A binder for this site on Agaribacter gluconokinase faced a problem of mixed chemistry. The helical surface offered a few nonpolar side chains among many charged and polar ones, so covering the oily parts meant also accommodating neighbours that would need either water or a partner.

The target had this sequence: MSDLTSKQTRLIVIMGVSGTGKSTLAENIAQRCQAVFVDADDFHSTQAKQMMSDGIPLTDDIRDQWILRLNAHIHTLLKNQQQCVVAYSGLISRQRKAVAACCDTSLSFLLDVSFDTLEKRLINRINAKQHFFNPALLQSQFDSFNPIGKDENITVLDGELSLDILVNQVLDSVNKA

The starting design, a 77-residue minibinder with three helices, read: MSRRRRRRRRRREDEEWFDLARAYGEFITYLEAFSRDGRLSEEGSRALEEIYEELERLIDEGRLGEMREVLRRYRRL

The predicted pose of the binder on its target:
């Protein structure tokens, strides 16, 4: 007998603004599930990466371009019968819906962390690594965030919890799906 | 009211964008399967690569509305 008769979650989406730890959580989940980790930041254009490096907020249109490429990659992985865990910011409602719709068996999670906590995390990154994140860019992400709509199935996680607790919460949801 | 008309137009634009994202994903899946199989001639392979490069350029330039016509071309290969 094979595992082909079980309905398995094939797409797990971990969302959060900069500094929430979404990539770390997603990568850990991918390891635990033997799934492919997809970091959506790899799908930004060179121009968009430069804008973010310069502290310039992305527009909705630039995010649309970005998500279009991300979704194409997800489709490829799913067609090749791979399970994947995607980390991306998840600010715009139509984009969240498009990512989740890549697969009927998707589960989506949002890491909820307060602005004050995130600001402290970003400030504590030292200037020696030079990549101090501009608080204005963080504020722009919060301002751009579309509230979670009633037609979206997104589980909100307390992103201030430890990584181990968050991993277990996600895996518990996956096992109950 | 003006707000109701704006919501209806936005929903239609969202649906068009969703359709484009699906169509591009289908093309990329086809491109990967074809590359793995090697079933097209050298000319067919080059045509497919040119279509991919044109689509990536349109994405970079934000010219998403032009992608659907380009996407129709690979179905003629």
């Amino acid at each position: 007998m094979s595992d082909l008769t079980s309905k398995q979650t094939r797409l797990i989406v971990i969302m959060g603004v900069s500094g929430t730890g979404k990539s770390t959580l997603a990568e850990n989940i991918a390891q635990r599930c033997q799934a492919v980790f997809v970091d959506a930041d790899d799908f930004h254009s060179t121009q968009a990466k430069q804008m973010m490096s310069d502290g310039i907020p992305l527009t909705d249109d630039i995010r649309d371009q970005w998500i279009l490429r991300l979704n194409a990659h997800i489709h490829t992985l799913l067609k090749n019968q791979q399970q994947c865990v995607v980390a991306y910011s998840g600010l715009i409602s139509r984009q969240r819906k498009a990512v989740a719709a890549c697969c009927d068996t998707s589960l989506s999670f949002l890491l909820d962390v307060s602005f004050d906590t995130l600001e402290k995390r970003l400030i504590n990154r030292i200037n020696a690594k030079q990549h101090f994140f501009n608080p204005a860019l963080l504020q722009s992400q919060f301002d751009s965030f579309n509230p979670i709509g009633k037609d979206e199935n997104i589980t909100v996680l307390d992103g201030e919890l430890s990584l181990d607790i968050l991993v277990n919460q996600v895996l518990d949801s996956v096992n109950k799906a | 009211m003006s707000r109701r008309r704006r919501r209806r137009r936005r929903r239609r634009e969202d649906e068009e964008w969703f359709d484009l994202a699906r169509a591009y994903g289908e093309f990329i899946t086809y491109l990967e399967a074809f590359s793995r199989d090697g079933r097209l001639s050298e000319e067919g392979s080059r045509a497919l690569e040119e279509i991919y490069e044109e689509l990536e350029r349109l994405i970079d330039e934000g010219r998403l509305g032009e992608m659907r016509e380009v996407l129709r071309r690979y179905r003629r290969l």

All structures and effects on binding described here were predicted by computation, and none was measured. Each variant was made from the running best, initially the starting design, and compared with it.

The first variant was R22K + M67A. Binder Arg22, in helix 1, had grazed target His75, while binder Met67, in helix 3, had rested against target Leu68. By the score the variant was far inferior, and it was set aside. No reliable binding arrangement emerged. Shortening methionine to alanine plausibly uncovered the leucine, although the two mutations were not separated.

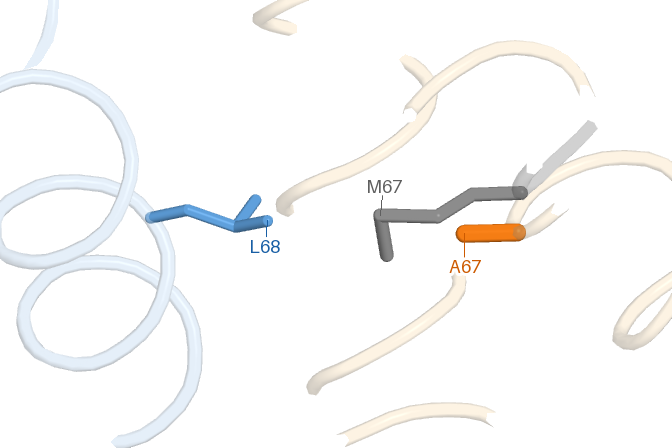
M67A is shown beside target Leu68, with the old side chain in gray, the new one in orange and the target in blue. Only one of the repeated predictions is pictured each time, with dashes for its possible hydrogen bonds; the text counts only contacts that most of the models share.

R36N replaced a helix 1 arginine that had only brushed target Asn80. The score was essentially unchanged, so the starting design was kept. Binder Asn36 made no lasting contact, and the salt bridge from binder Asp14 to target Arg94 also disappeared, suggesting that neither interaction mattered much.

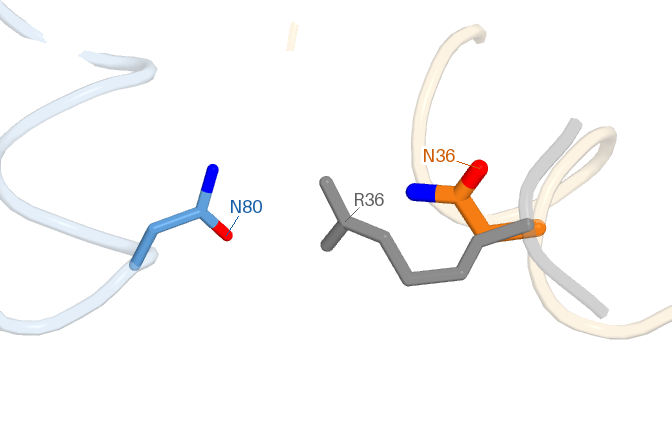
R36N is shown with target Asn80.

E56A + I59M altered helix 2. Binder Glu56 had formed a salt bridge and a backbone hydrogen bond with target Arg69, and binder Ile59 had lain against target Gln65 and Arg69. The pair proved inferior by the score and was dropped. With the binder's placement uncertain, either the lost charge or the loss of isoleucine's branched shape could have been responsible.

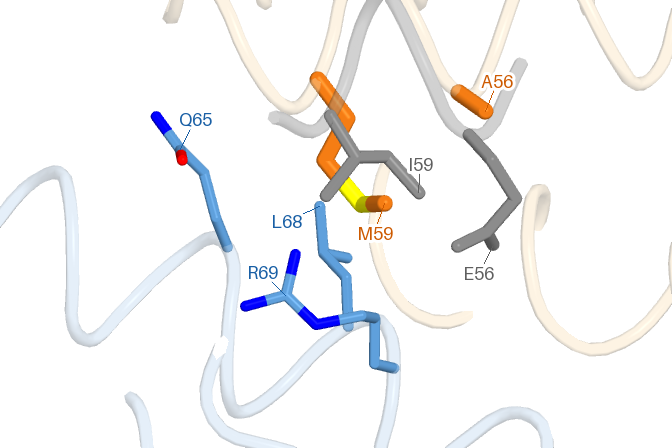
E56A + I59M is shown with target Gln65, Leu68 and Arg69.

In helix 1, R10M removed a positive charge that had sat near another, on target Arg94. This variant scored about level with the running best and was not adopted. Binder Met10 found no steady partner. Like charges repel, but these were probably screened well enough by water that little was gained by removing one.

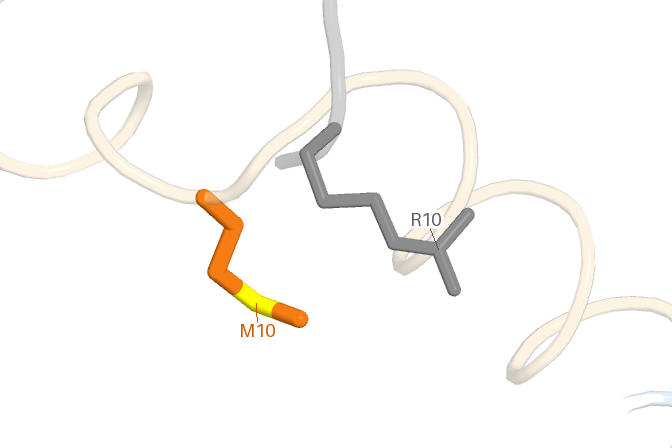
R10M is shown with the old binder laid onto the new pose and no target residue near enough to draw.

R22N + D60E changed binder Arg22, with its light touch on target His75, and binder Asp60, a helix 2 salt-bridge partner of target Arg69. The result was inferior by the score and was discarded. Its contacts could not be assigned with confidence. Glutamate kept the charge but added a methylene group, which may have spoiled the bridge's geometry, though the other mutation could also have contributed.

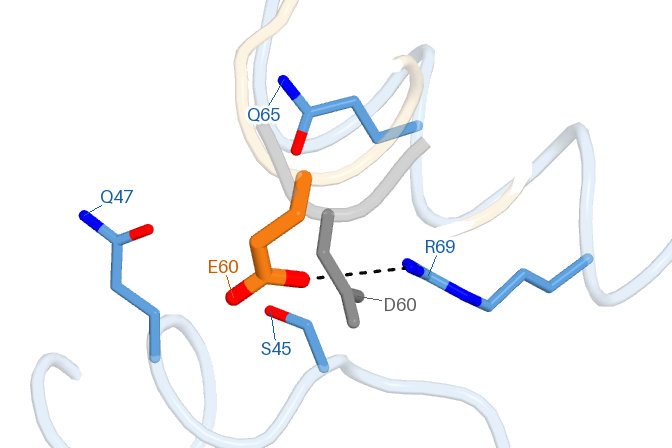
D60E is shown with target Ser45, Gln47, Gln65 and Arg69.

I28M exchanged a helix 1 isoleucine that had leaned on target Ala72. The score hardly moved, and the running best stood. Binder Met28 only skimmed target Ala72 and Thr76, while binder Ile59 gained a backbone hydrogen bond to target Gln65. Close packing at binder position 28 therefore seemed dispensable.

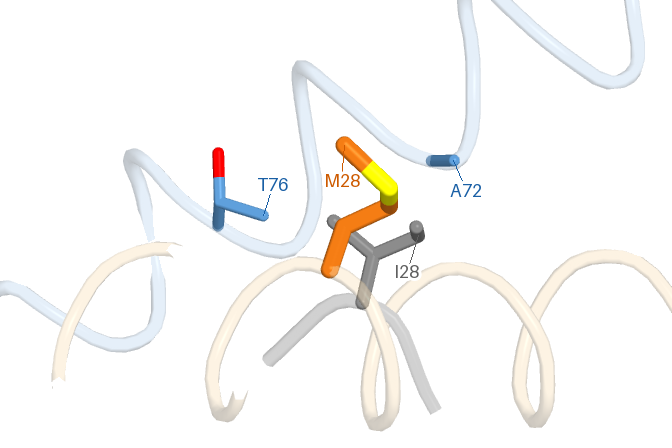
I28M is shown with target Ala72 and Thr76.

I59E put a carboxylate where binder Ile59 had fitted against target Gln65 and Arg69. It was far inferior by the score and was rejected. No dependable complex was predicted. An acid beside an arginine can look attractive, but the isoleucine had probably been covering the hydrocarbon portions of those target side chains, where a charge would pay heavily for shedding water.

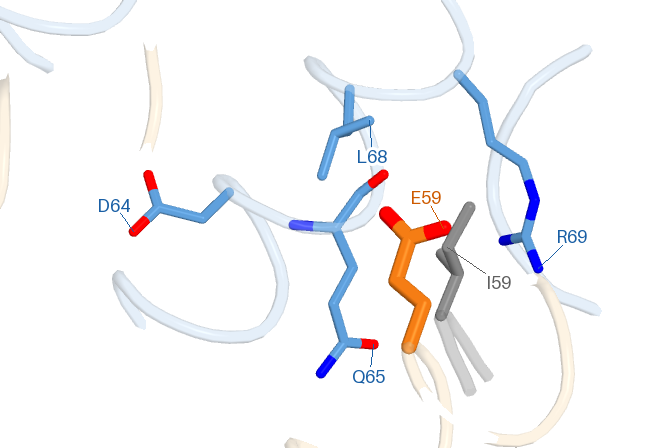
I59E is laid onto the earlier design's pose, with target Asp64, Gln65, Leu68 and Arg69.

I59W placed a large aromatic ring at the same contact with target Gln65 and Arg69. The score marked this variant as far inferior, and isoleucine stayed. The binder had no well-defined position on the target. Hydrophobicity alone was apparently insufficient, and the indole may have been too bulky for the space.

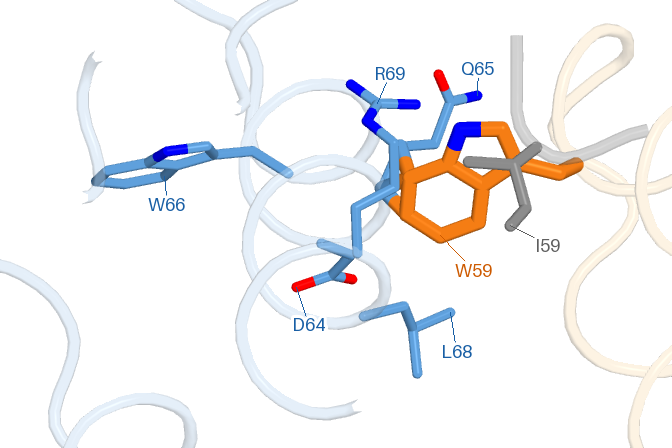
I59W is shown with target Asp64, Gln65, Trp66, Leu68 and Arg69.

F18Y added a hydroxyl to a helix 1 phenylalanine that had covered target Ala98. By the score it was comparable to the running best, which was retained. Binder Tyr18 reached target Lys97 and Ala101 as well as Ala98, but the wider footprint brought no evident gain in predicted binding.

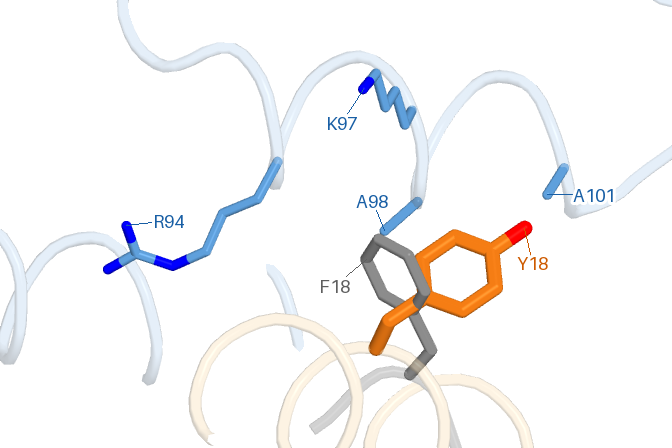
F18Y is shown with target Arg94, Lys97, Ala98 and Ala101.

I59S substituted a small polar side chain for the isoleucine lying on target Gln65 and Arg69. This variant came out far inferior by the score and was not kept. It yielded no trustworthy pose, perhaps because serine left the contact unfilled. Taken with glutamate and tryptophan, it suggested that the position needed both nonpolar character and a particular size.

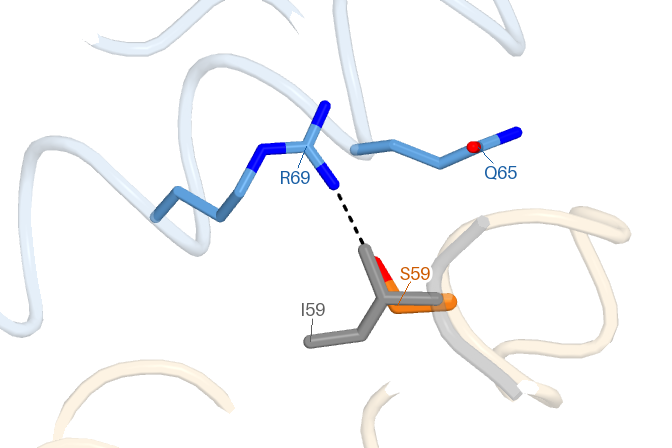
I59S is shown with target Gln65 and Arg69.

Y24N + D60H involved two helices. Binder Tyr24, in helix 1, had spanned target Leu68 and Ala72, and binder Asp60 had paired with target Arg69. Far inferior by the score, the combination was abandoned. No convincing interface formed in the prediction. Losing aromatic cover, losing the salt bridge, or both could have explained this.

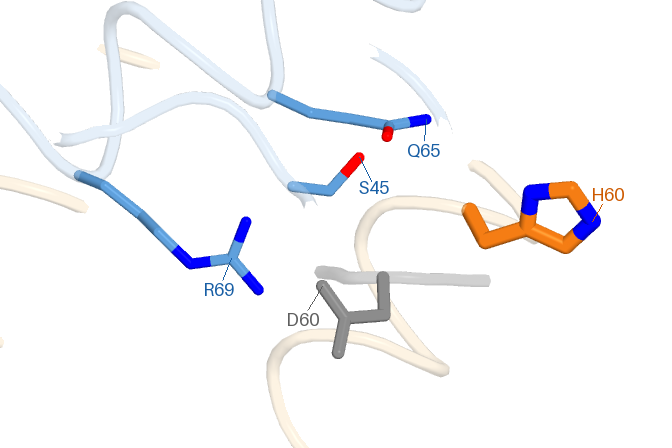
D60H is laid onto the earlier design's pose, with target Ser45, Gln65 and Arg69.

In A21E + L64P, binder Ala21 of helix 1 had lightly touched target Leu68, Asn71 and His75, and binder Leu64 of helix 3 had pressed on target Leu68. The variant was far inferior by the score and went no further. Its binding mode was unresolved. Glutamate may have crowded a tight space, and proline, which lacks a backbone amide hydrogen, may have disturbed helix 3.

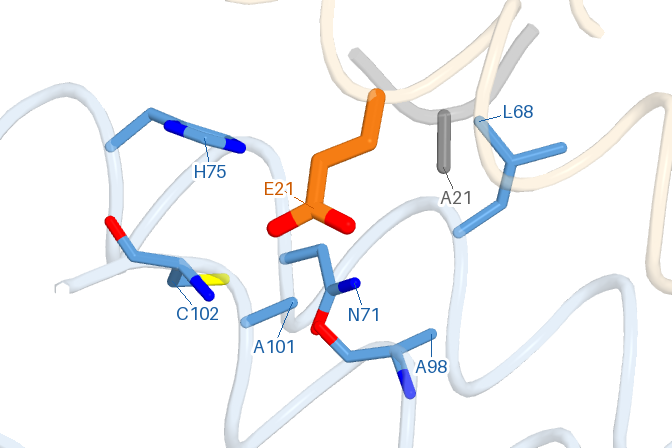
A21E is laid onto the earlier design's pose, with target residues including Leu68, Asn71 and His75.

T29S + E32D trimmed two helix 1 residues, binder Thr29, which had contacted target Lys79, and binder Glu32, which had contacted target Thr76. The score was about the same, and neither mutation was carried forward. Both contacts survived. Binder Ser29 added hydrogen bonds to the backbone of target His75 and Thr76, binder Asp32 bonded to target Asn80, and binder Ile59 gained a backbone bond to target Gln65. These bonds may simply have replaced equally good ones to water.

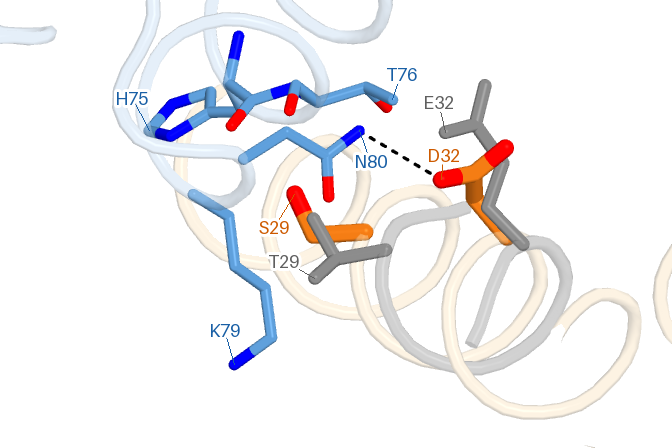
T29S + E32D is shown with target His75, Thr76, Lys79 and Asn80.

M67F introduced a ring where binder Met67 had met target Leu68. By the score this single mutation was far inferior, so methionine remained. The prediction could not settle on a bound arrangement. A flexible chain probably fitted a space that a rigid ring could not, and that alanine may earlier have left empty.

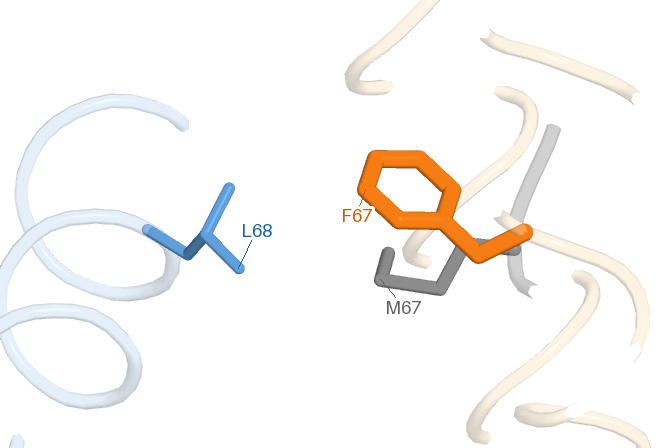
M67F is shown with target Leu68.

D14Q + E32I removed two acids from helix 1. Binder Asp14 had rested on target Arg94 and formed a salt bridge with it, while binder Glu32 had lain against target Thr76. Inferior by the score, the variant was passed over, and its interface remained uncertain. The salt bridge had vanished without penalty in R36N, so its loss alone was an unlikely explanation. Removing negative charge opposite target Lys79 and Arg94 may have mattered more.

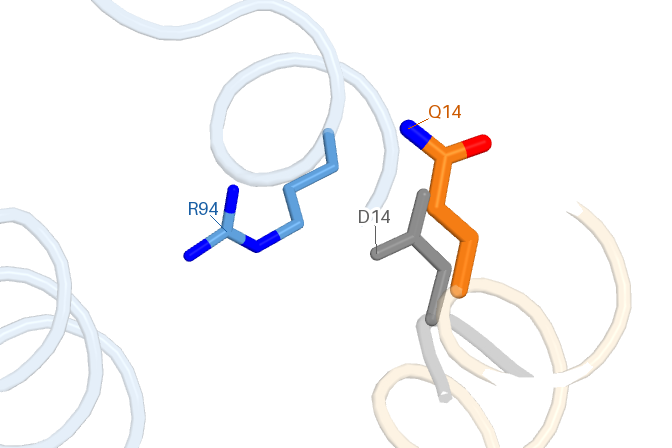
D14Q is shown with target Arg94.

W17Y + L64F changed helices 1 and 3. Binder Trp17 had lain across target Asp64, Ile67, Gln95 and Ala98, while binder Leu64 had touched target Leu68. The variant was far superior by the score and became the running best. Binder Tyr17 hydrogen-bonded to the backbone of target Asp64 and Leu68 while nestling against Ile67, Leu68 and Ala98. Binder Phe64 covered target Asp64, Gln65 and Leu68.

The surroundings shifted too. Binder Ala21 and Arg22 settled against target Asn71 and His75, respectively, and binder Ile59 gained its backbone hydrogen bond to target Gln65, whereas binder Tyr24 left target Leu68 and binder Ile28 left target Ala72. A smaller ring with a polar anchor and a broader nonpolar side chain may together have seated the binder better, but neither mutation could be credited alone.

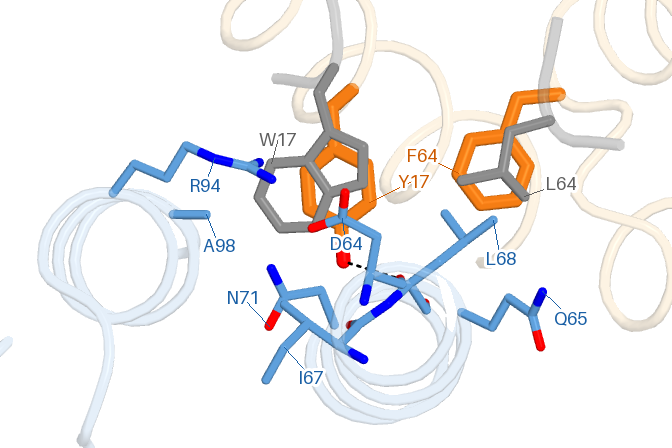
W17Y + L64F is shown with target residues including Asp64, Gln65, Ile67, Leu68 and Ala98.

F64Y added a hydroxyl to the new helix 3 ring covering target Asp64, Gln65 and Leu68. The score showed little difference, and phenylalanine was retained. Binder Tyr64 kept only the contact with target Leu68, while binder Tyr17 gained packing against target Asp64, perhaps compensating.

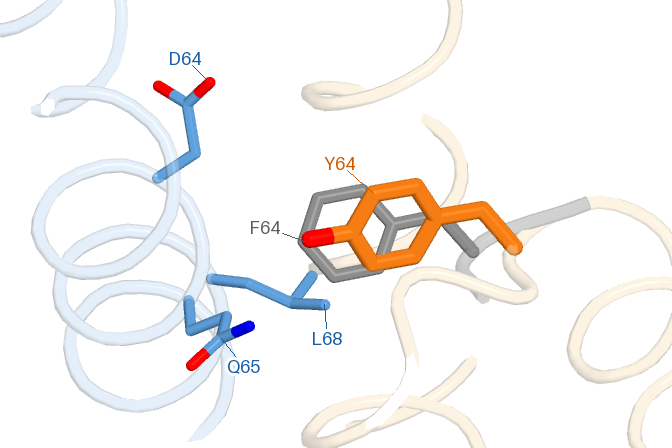
F64Y is shown with target Asp64, Gln65 and Leu68.

F18I replaced the helix 1 ring on target Ala98 with a branched aliphatic side chain. Far superior by the score, this variant became the running best. Binder Ile18 lay against target Lys97 and Ala98. Binder Tyr17 gained packing against target Asp64 and Arg94, and binder Tyr24 returned to target Leu68, while binder Leu20, Ala21 and Arg22 lost their packing against target Leu68, Asn71 and His75, respectively. Since F18Y had also reached target Lys97 without benefit, the likelier explanation was that the smaller side chain let the neighbouring tyrosine seat more closely.

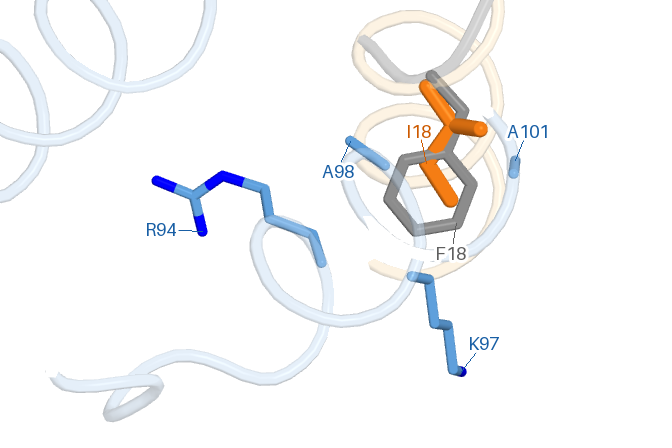
F18I is shown with target Arg94, Lys97, Ala98 and Ala101, the old binder laid onto the new pose.

The overall best design carried W17Y + F18I + L64F and was far superior to the start by the score, with a confidently predicted interface. Its sequence was: MSRRRRRRRRRREDEEYIDLARAYGEFITYLEAFSRDGRLSEEGSRALEEIYEELERLIDEGRFGEMREVLRRYRRL

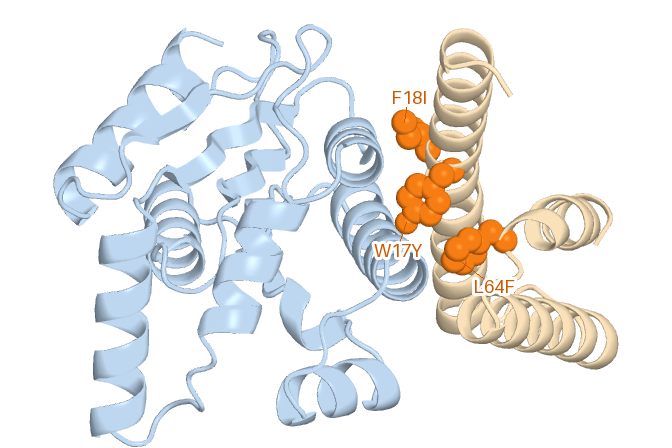
The final complex is shown with the target in pale blue, the binder in pale orange and the mutated side chains as orange spheres.

The predictions favored closely fitted nonpolar cover around target Leu68: isoleucine at binder position 59, methionine at 67, an aromatic ring at 64 and, less certainly, tyrosine at 24. Toward target Ala98 they favored binder Tyr17, anchored to the target backbone, beside the compact Ile18. Binder Glu56 and Asp60 appeared worth keeping opposite target Arg69, although neither was mutated alone. Extra hydrogen bonds at the rim brought no evident gain. The predictions argued most clearly against acidic, small polar or bulky residues at binder position 59 and phenylalanine at 67, and more tentatively against glutamate at 21 and proline at 64.